# A nanobody on the helical face of a Leptospira STAS domain protein

A phenylalanine on one of the target's helices is the landmark of this site, and the starting nanobody surrounds it with framework residues and parts of all three CDRs. The target is a STAS domain-containing protein from Leptospira, and the sequence shown may be just one domain of it.

Target: MARKTKYLSIREIENAYEIQVHSKEYTPEVEDEITSVIAMLFFQTRSHIQLDVTSLNSIPQAFLTQILRLAKDLRMKKRVLVLLGVPYSVYFVLQRFQLLSLFFQTKEGMIRKKFHNPLLAKEESQG

Starting nanobody: EVQLVESGGGLVQPGGSLRLSCAASDYRSDGYVFGWYRQAPGKGREFVAAIVLEVLEGYADSVKGRFTISRDNSKNTVYLQMNSLRAEDTAVYYCAARRRKNIKGQYWGQGTQVTVSS

A model of the two together, with the target as the first chain:
Amino acid sequence: MARKTKYLSIREIENAYEIQVHSKEYTPEVEDEITSVIAMLFFQTRSHIQLDVTSLNSIPQAFLTQILRLAKDLRMKKRVLVLLGVPYSVYFVLQRFQLLSLFFQTKEGMIRKKFHNPLLAKEESQG
Amino acid sequence: EVQLVESGGGLVQPGGSLRLSCAASDYRSDGYVFGWYRQAPGKGREFVAAIVLEVLEGYADSVKGRFTISRDNSKNTVYLQMNSLRAEDTAVYYCAARRRKNIKGQYWGQGTQVTVSS
């Protein structure tokens, strides 16, 4: 990326790009950055995308709807949007409507209570 | 729907510069990622550069530092400034667009030829 996003960090990890949100508050500006970066990575790469929303205090329904749309669009190209750090309320909505498979991950990866960052785990194991 | 028309291709010597333009019809907002791909003879189409919201730019490693993507919203036009051109930059260059919030569809231009030779 030639310019820095205000609310996100983006890095390449094995077989994916990681987007980490650095805002506690959901705002239209945060949503615009997330959707823009996902669309850019879809345009620029063939990689999977990991979106970590652990920092957000809440996830409005409209944002969840947008993320579901993007996950479906990526799935059509055999790519996965991995969603990390959601509140239990969001996880249970996804589970109830049988939408977890769109994100191709386990409960532990999605829920805030227990969070595993593959990059941090990889760095710790390597030294 | 958006229609894309490229222009600005041509023959240039190594080390030279060209500026490609992509006129985008009928778009209504900053709702698109715009970019450039290229296809050299006998090769697959490869990503070159993309821009969204005028502030997020991405480049292929092979063109970083030499190519600059930009856009002029008043003219609905995306530009690719290509400097320090090399023989391996020879290709048909395609403008492309994709909706930011609904990424399942992609729009393509017809392409413009860029030839870098001495």

Numbering runs sequentially along each chain, so the nanobody positions don't follow an antibody numbering scheme. The landmark is target F43, which binder V33, Y37, F47, A50, A96 and R98 all lie against.

Both the structures and the outcomes here are computed, with no assay behind them. Each candidate is made from the baseline, meaning the best design so far, and is compared with it.

## CDR3 along the F43 helix

The first candidate is R98K, in CDR3, where the arginine rests against target F42 and F43. The change is predicted to be neutral, so the baseline stays. Lysine touches the same two rings. Both side chains have a hydrocarbon stem ending in a positive charge, which suggests that the rings are using the stem and have no particular need for arginine's guanidinium group.

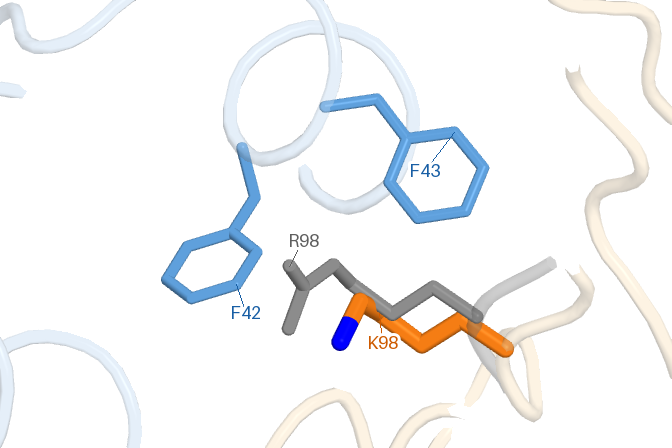
R98K beside target F42 and F43, with the old side chain in gray, the new one in orange and target residues in blue. Only one of the repeated predictions is pictured each time, with dashes for its possible hydrogen bonds; some don't hold up in repeat predictions, and the text doesn't count them.

Two positions along comes R100P. Binder R100 forms a salt bridge with target D32, hydrogen bonds to T35 and lies across T35 and S36. Proline is expected to hurt badly and is dropped. The prediction gives no reliable pose, so there are no new contacts to read. Proline can supply neither the charge nor the side-chain hydrogen bond, and it also restricts the loop's backbone. Any of these could contribute.

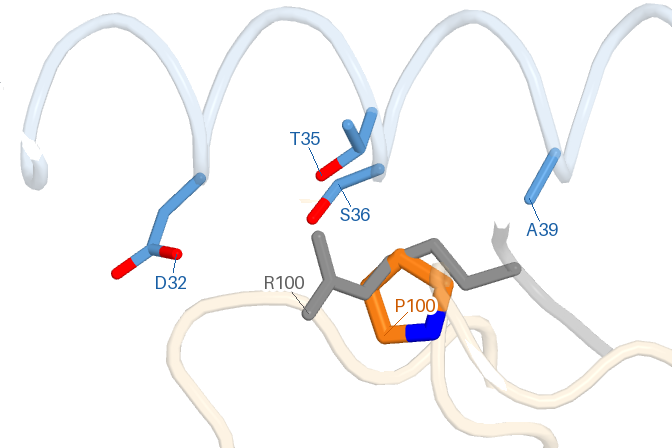
R100P with target D32, T35, S36 and A39.

## CDR1, CDR2 and the hydrophobic patch

F34L + L56V alters two loops at once. F34, in CDR1, only grazes target F43, while L56, in CDR2, sits against target T5, S36 and V37. The pair is predicted to be strongly deleterious and is not kept. The binder can no longer be placed with confidence. Valine may be too short to reach across the surface that leucine covers, or losing the ring at 34 may disturb the nanobody's own packing, but this candidate can't separate the two.

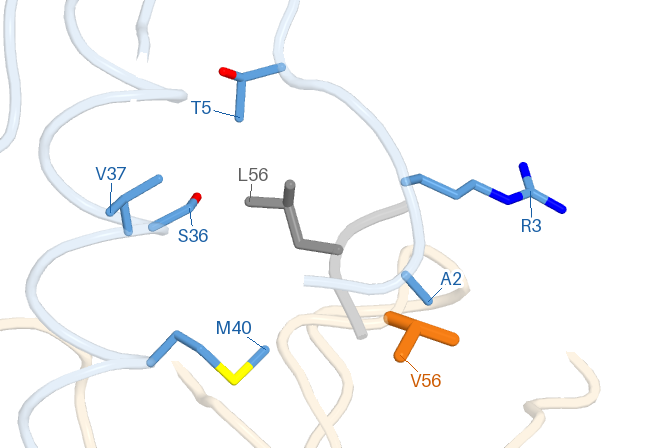
L56V laid onto the baseline pose, with target A2, R3, T5, S36, V37 and M40.

Next is L56M + R98L, replacing the leucine that meets target T5, S36 and V37 and the arginine that meets F42 and F43. Together they are expected to help, and this becomes the baseline. Binder M56 keeps S36 and V37 but leaves T5, while L98 holds both rings and adds target A39. An uncharged side chain plausibly suits that greasy patch, and a flexible methionine may settle well along the helix. Neither change is tested alone, so the credit belongs to the pair.

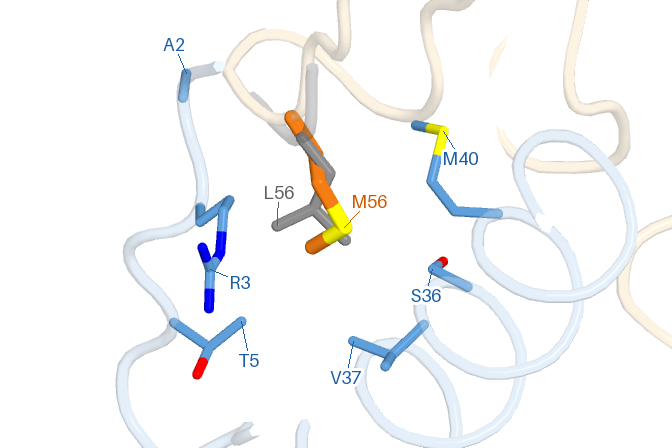
L56M with target A2, R3, T5, S36, V37 and M40.

L98S + I103E changes two CDR3 residues that share a patch. Binder L98 covers target A39, F42 and F43. I103 lies against target A39, F42, L70, D73 and L74, and its backbone hydrogen bonds to D73. This candidate is expected to hurt severely, and the baseline stands. No trustworthy pose comes out. Serine would leave the rings poorly covered, and glutamate would put a negative charge among hydrophobic residues and beside an aspartate. Both are reasonable suspects, and their shares are unknown.

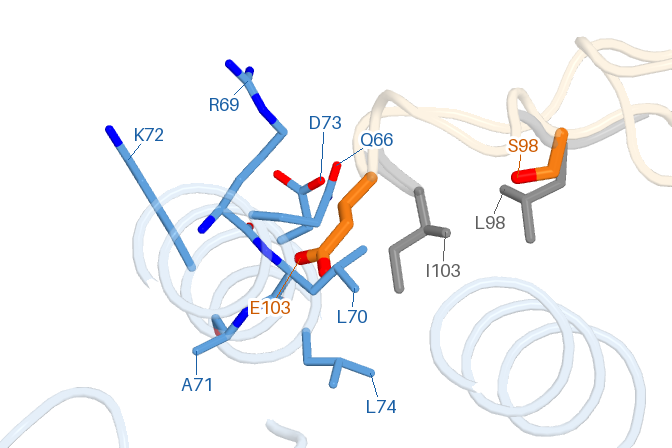
I103E + L98S laid onto the baseline pose, with target Q66, R69, L70, D73 and L74 among the residues drawn.

At the base of CDR3, A96Y replaces an alanine whose methyl group touches target F43. It is predicted to be highly deleterious and is discarded. With no dependable pose, the explanation has to come from the baseline. Pairing one aromatic ring with another can be favorable, but F43 is already closely surrounded, and a tyrosine probably competes for the space it occupies.

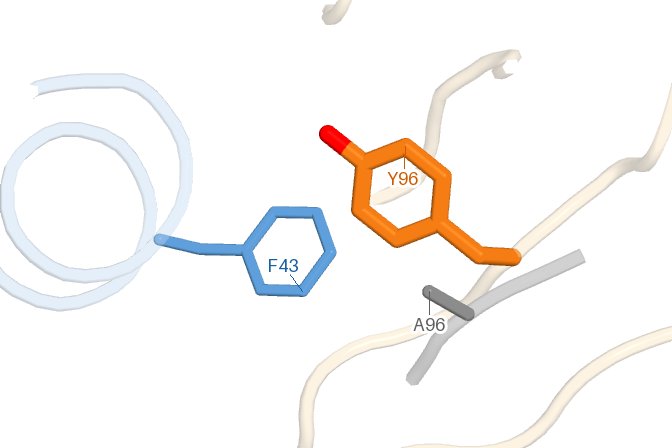
A96Y next to target F43.

F34I returns to the CDR1 phenylalanine at the fringe of target F43, this time on its own. The predicted effect is neutral, and phenylalanine stays. Isoleucine is just as marginal a contact, and elsewhere binder K104 stops packing against target D73. The ring at 34 therefore looks dispensable. That shifts some suspicion toward L56V in the earlier pair, although isoleucine is not leucine and the baseline has changed since then.

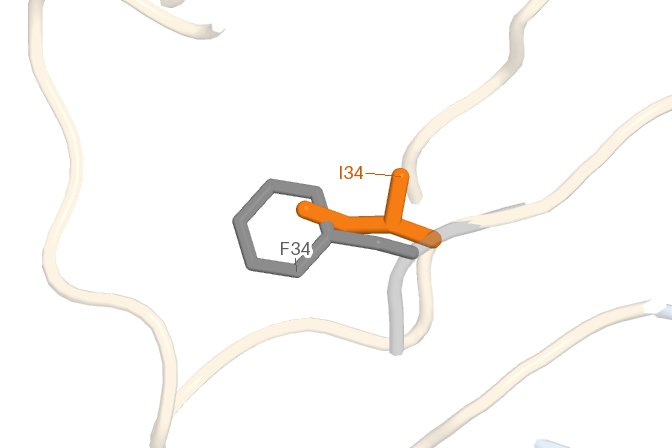
F34I, with no target residue near enough to be drawn.

## CDR3 from base to tip

K101R swaps one positive residue for another. In the current baseline, binder K101 forms a salt bridge with target E31, touches T35 and Q66, and hydrogen bonds to Q66 through its backbone. Arginine is predicted to be neutral and is not adopted. It preserves the salt bridge and the backbone bond, and adds a further hydrogen bond to Q66 while giving up T35. Either long cation seems able to serve E31, and the extra bond brings no evident gain.

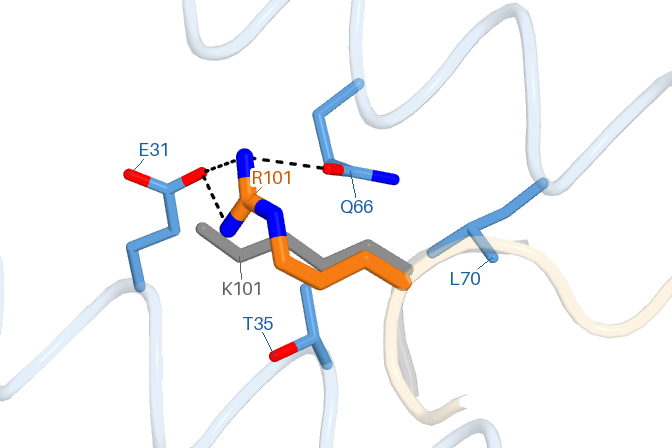
K101R with target E31, T35, Q66 and L70.

L98F puts an aromatic ring where the binder's leucine contacts target A39, F42 and F43. The result is predicted to be strongly deleterious, so leucine remains. The complex no longer has a well-defined pose. Arginine, lysine and leucine have all been accommodated here, so the likely problem is shape: a broad, rigid ring may not fit where an aliphatic chain can bend. Being hydrophobic is apparently not enough.

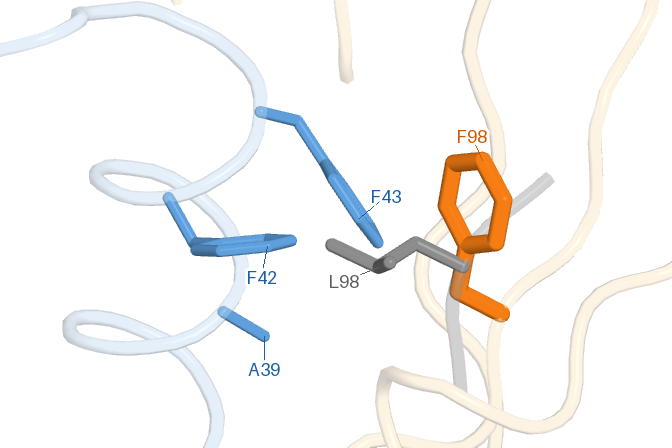
L98F with target A39, F42 and F43.

Farther along the loop is K104S. The binder's lysine lies against target D73 and M76, with a backbone hydrogen bond to D73. Serine is expected to help, and it joins the baseline. It touches only D73, having lost both the M76 contact and the hydrogen bond, so the contacts don't explain the gain. One possibility is that a small polar residue lets this stretch of CDR3 sit more comfortably.

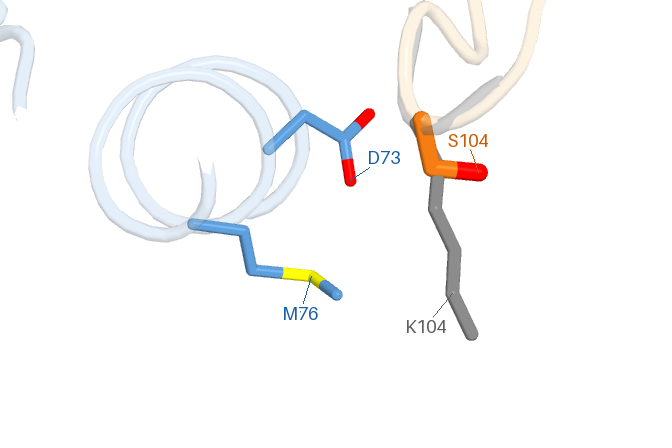
K104S with target D73 and M76.

R100N revisits the binder arginine that pairs with target D32, hydrogen bonds to T35 and covers T35 and S36. Asparagine is expected to hurt a great deal and is set aside. It still touches T35 and S36, adds A39 and hydrogen bonds to S36, but the salt bridge and the bond to T35 are gone. Elsewhere, binder M56 trades target S36 for T5, and binder N102 loses target R69. Asparagine and proline share large predicted losses despite very different backbone preferences, which points to arginine's reach and charge as the important features.

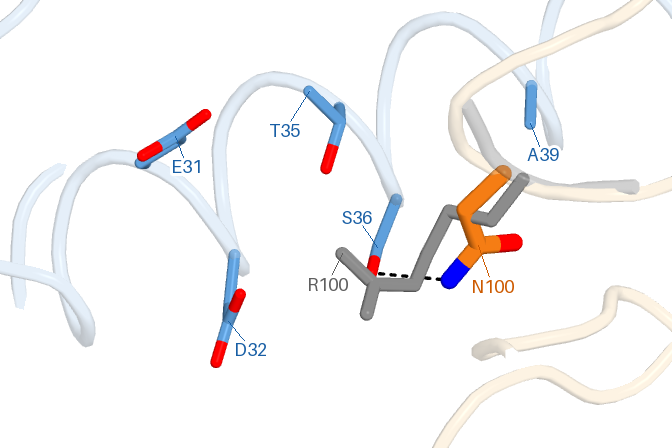
R100N with target E31, D32, T35, S36 and A39.

A96G removes the binder methyl group that meets target F43. This is predicted to be beneficial and is carried forward. Glycine itself hardly contacts the ring, but framework W108 now packs against it, while binder N102 loses target R69. A reasonable reading is that the freed space lets F43 and the tryptophan come together. It also fits the order at this position, with glycine ahead of alanine and tyrosine far behind.

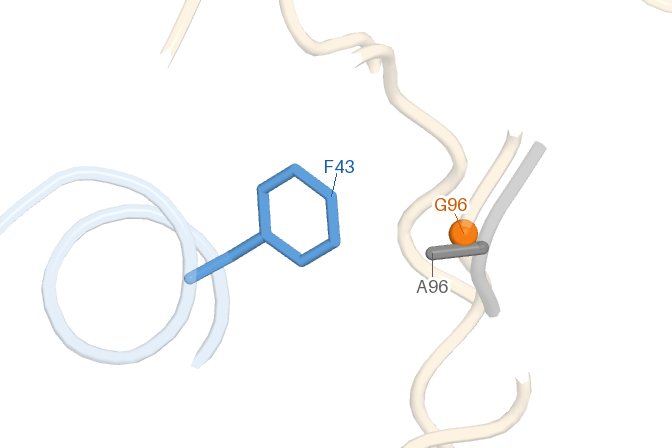
A96G next to target F43.

I103L moves a branch point without changing the side chain's size. Binder I103 contacts target A39, F42, L70, D73 and L74, with its backbone bonded to D73. Leucine is expected to help and enters the baseline. It keeps the hydrogen bond and all of those neighbors except L74, while binder S104 loosens its contact with D73. Nothing new is touched, so the contacts leave the gain unexplained. Leucine may simply fit the hydrophobic groove between the target's helices with less strain.

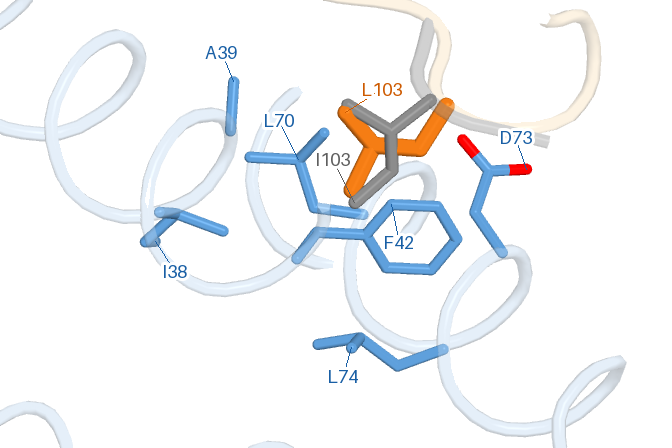
I103L with target I38, A39, F42, L70, D73 and L74.

S104I puts a branched hydrophobic residue in place of the binder serine, which by now only brushes target D73. It is predicted to be deleterious, and serine is retained. Isoleucine packs against D73 and reaches M76, while over in CDR2, binder L53 loses target S36. Lysine also reaches M76 and also trails serine, so extra bulk here may cost more in loop placement than the contact repays.

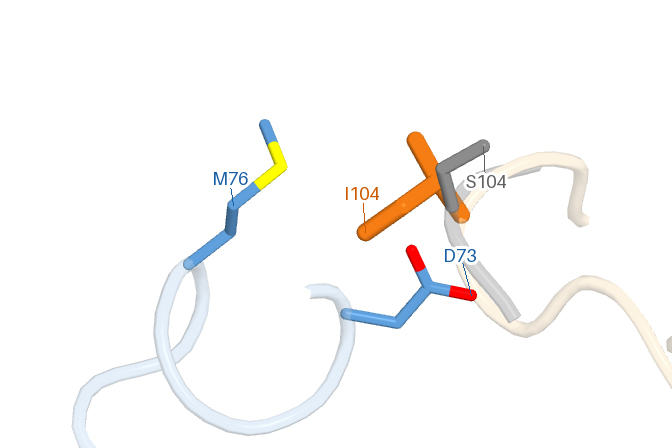
S104I with target D73 and M76.

## CDR2 beside the target's N terminus

G58S adds a small side chain to a CDR2 glycine that only skims target M1, M40 and Q44. The prediction is neutral, and the baseline keeps glycine. Serine packs against both methionines and hydrogen bonds to Q44. Those contacts may be offset by the cost of taking a hydroxyl out of water or by the loss of glycine's backbone freedom.

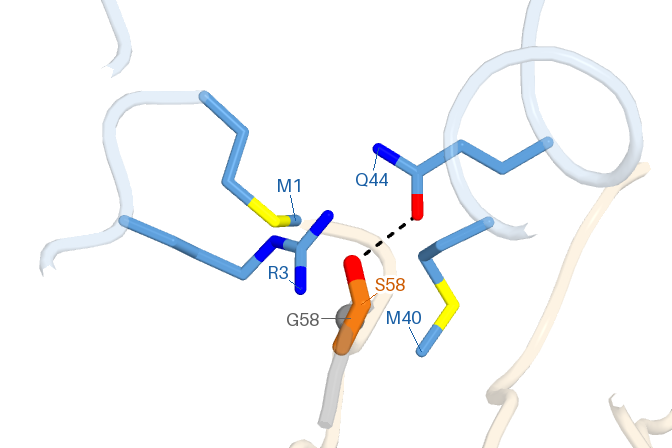
G58S with target M1, R3, M40 and Q44.

## The whole interface

The best design overall carries L56M + A96G + R98L + I103L + K104S. It is predicted to be far better than the starting nanobody, and its interface is modelled with confidence.

Final nanobody: EVQLVESGGGLVQPGGSLRLSCAASDYRSDGYVFGWYRQAPGKGREFVAAIVLEVMEGYADSVKGRFTISRDNSKNTVYLQMNSLRAEDTAVYYCGALRRKNLSGQYWGQGTQVTVSS

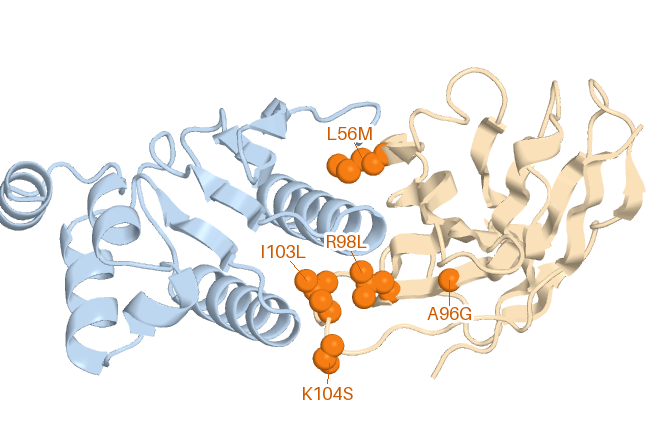
The whole final complex, with the target in pale blue, the binder in pale orange and the side chains that differ from the start as orange spheres.

## What this target wants

The predictions favor a snug hydrophobic enclosure around target F43. Binder V33, Y37, F47, A50, L98 and W108 provide it, with Y37 also hydrogen bonding to the F43 backbone, although most of these positions are never varied. Position 96 does best as glycine, and 98 suits an aliphatic chain such as leucine. Leucine is also preferred at 103, against target A39, F42 and L70. Methionine at 56 covers target T5, S36 and V37, though its support comes only in combination with R98L.

At the acidic edge, the predictions favor long, positive side chains: arginine at binder 100 for target D32, and lysine or arginine at 101 for target E31. Position 104 does best small and polar, while 34 and 58 tolerate the modest single changes tried.

The things to avoid are aromatic rings at 96 or 98, shorter uncharged residues at 100, and bulk at 104. Valine at 56, leucine at 34, serine at 98 and glutamate at 103 are suspect too, though each is seen only in a pair. Across this site, the predictions favor good fit and matched charges over simply touching more of the target.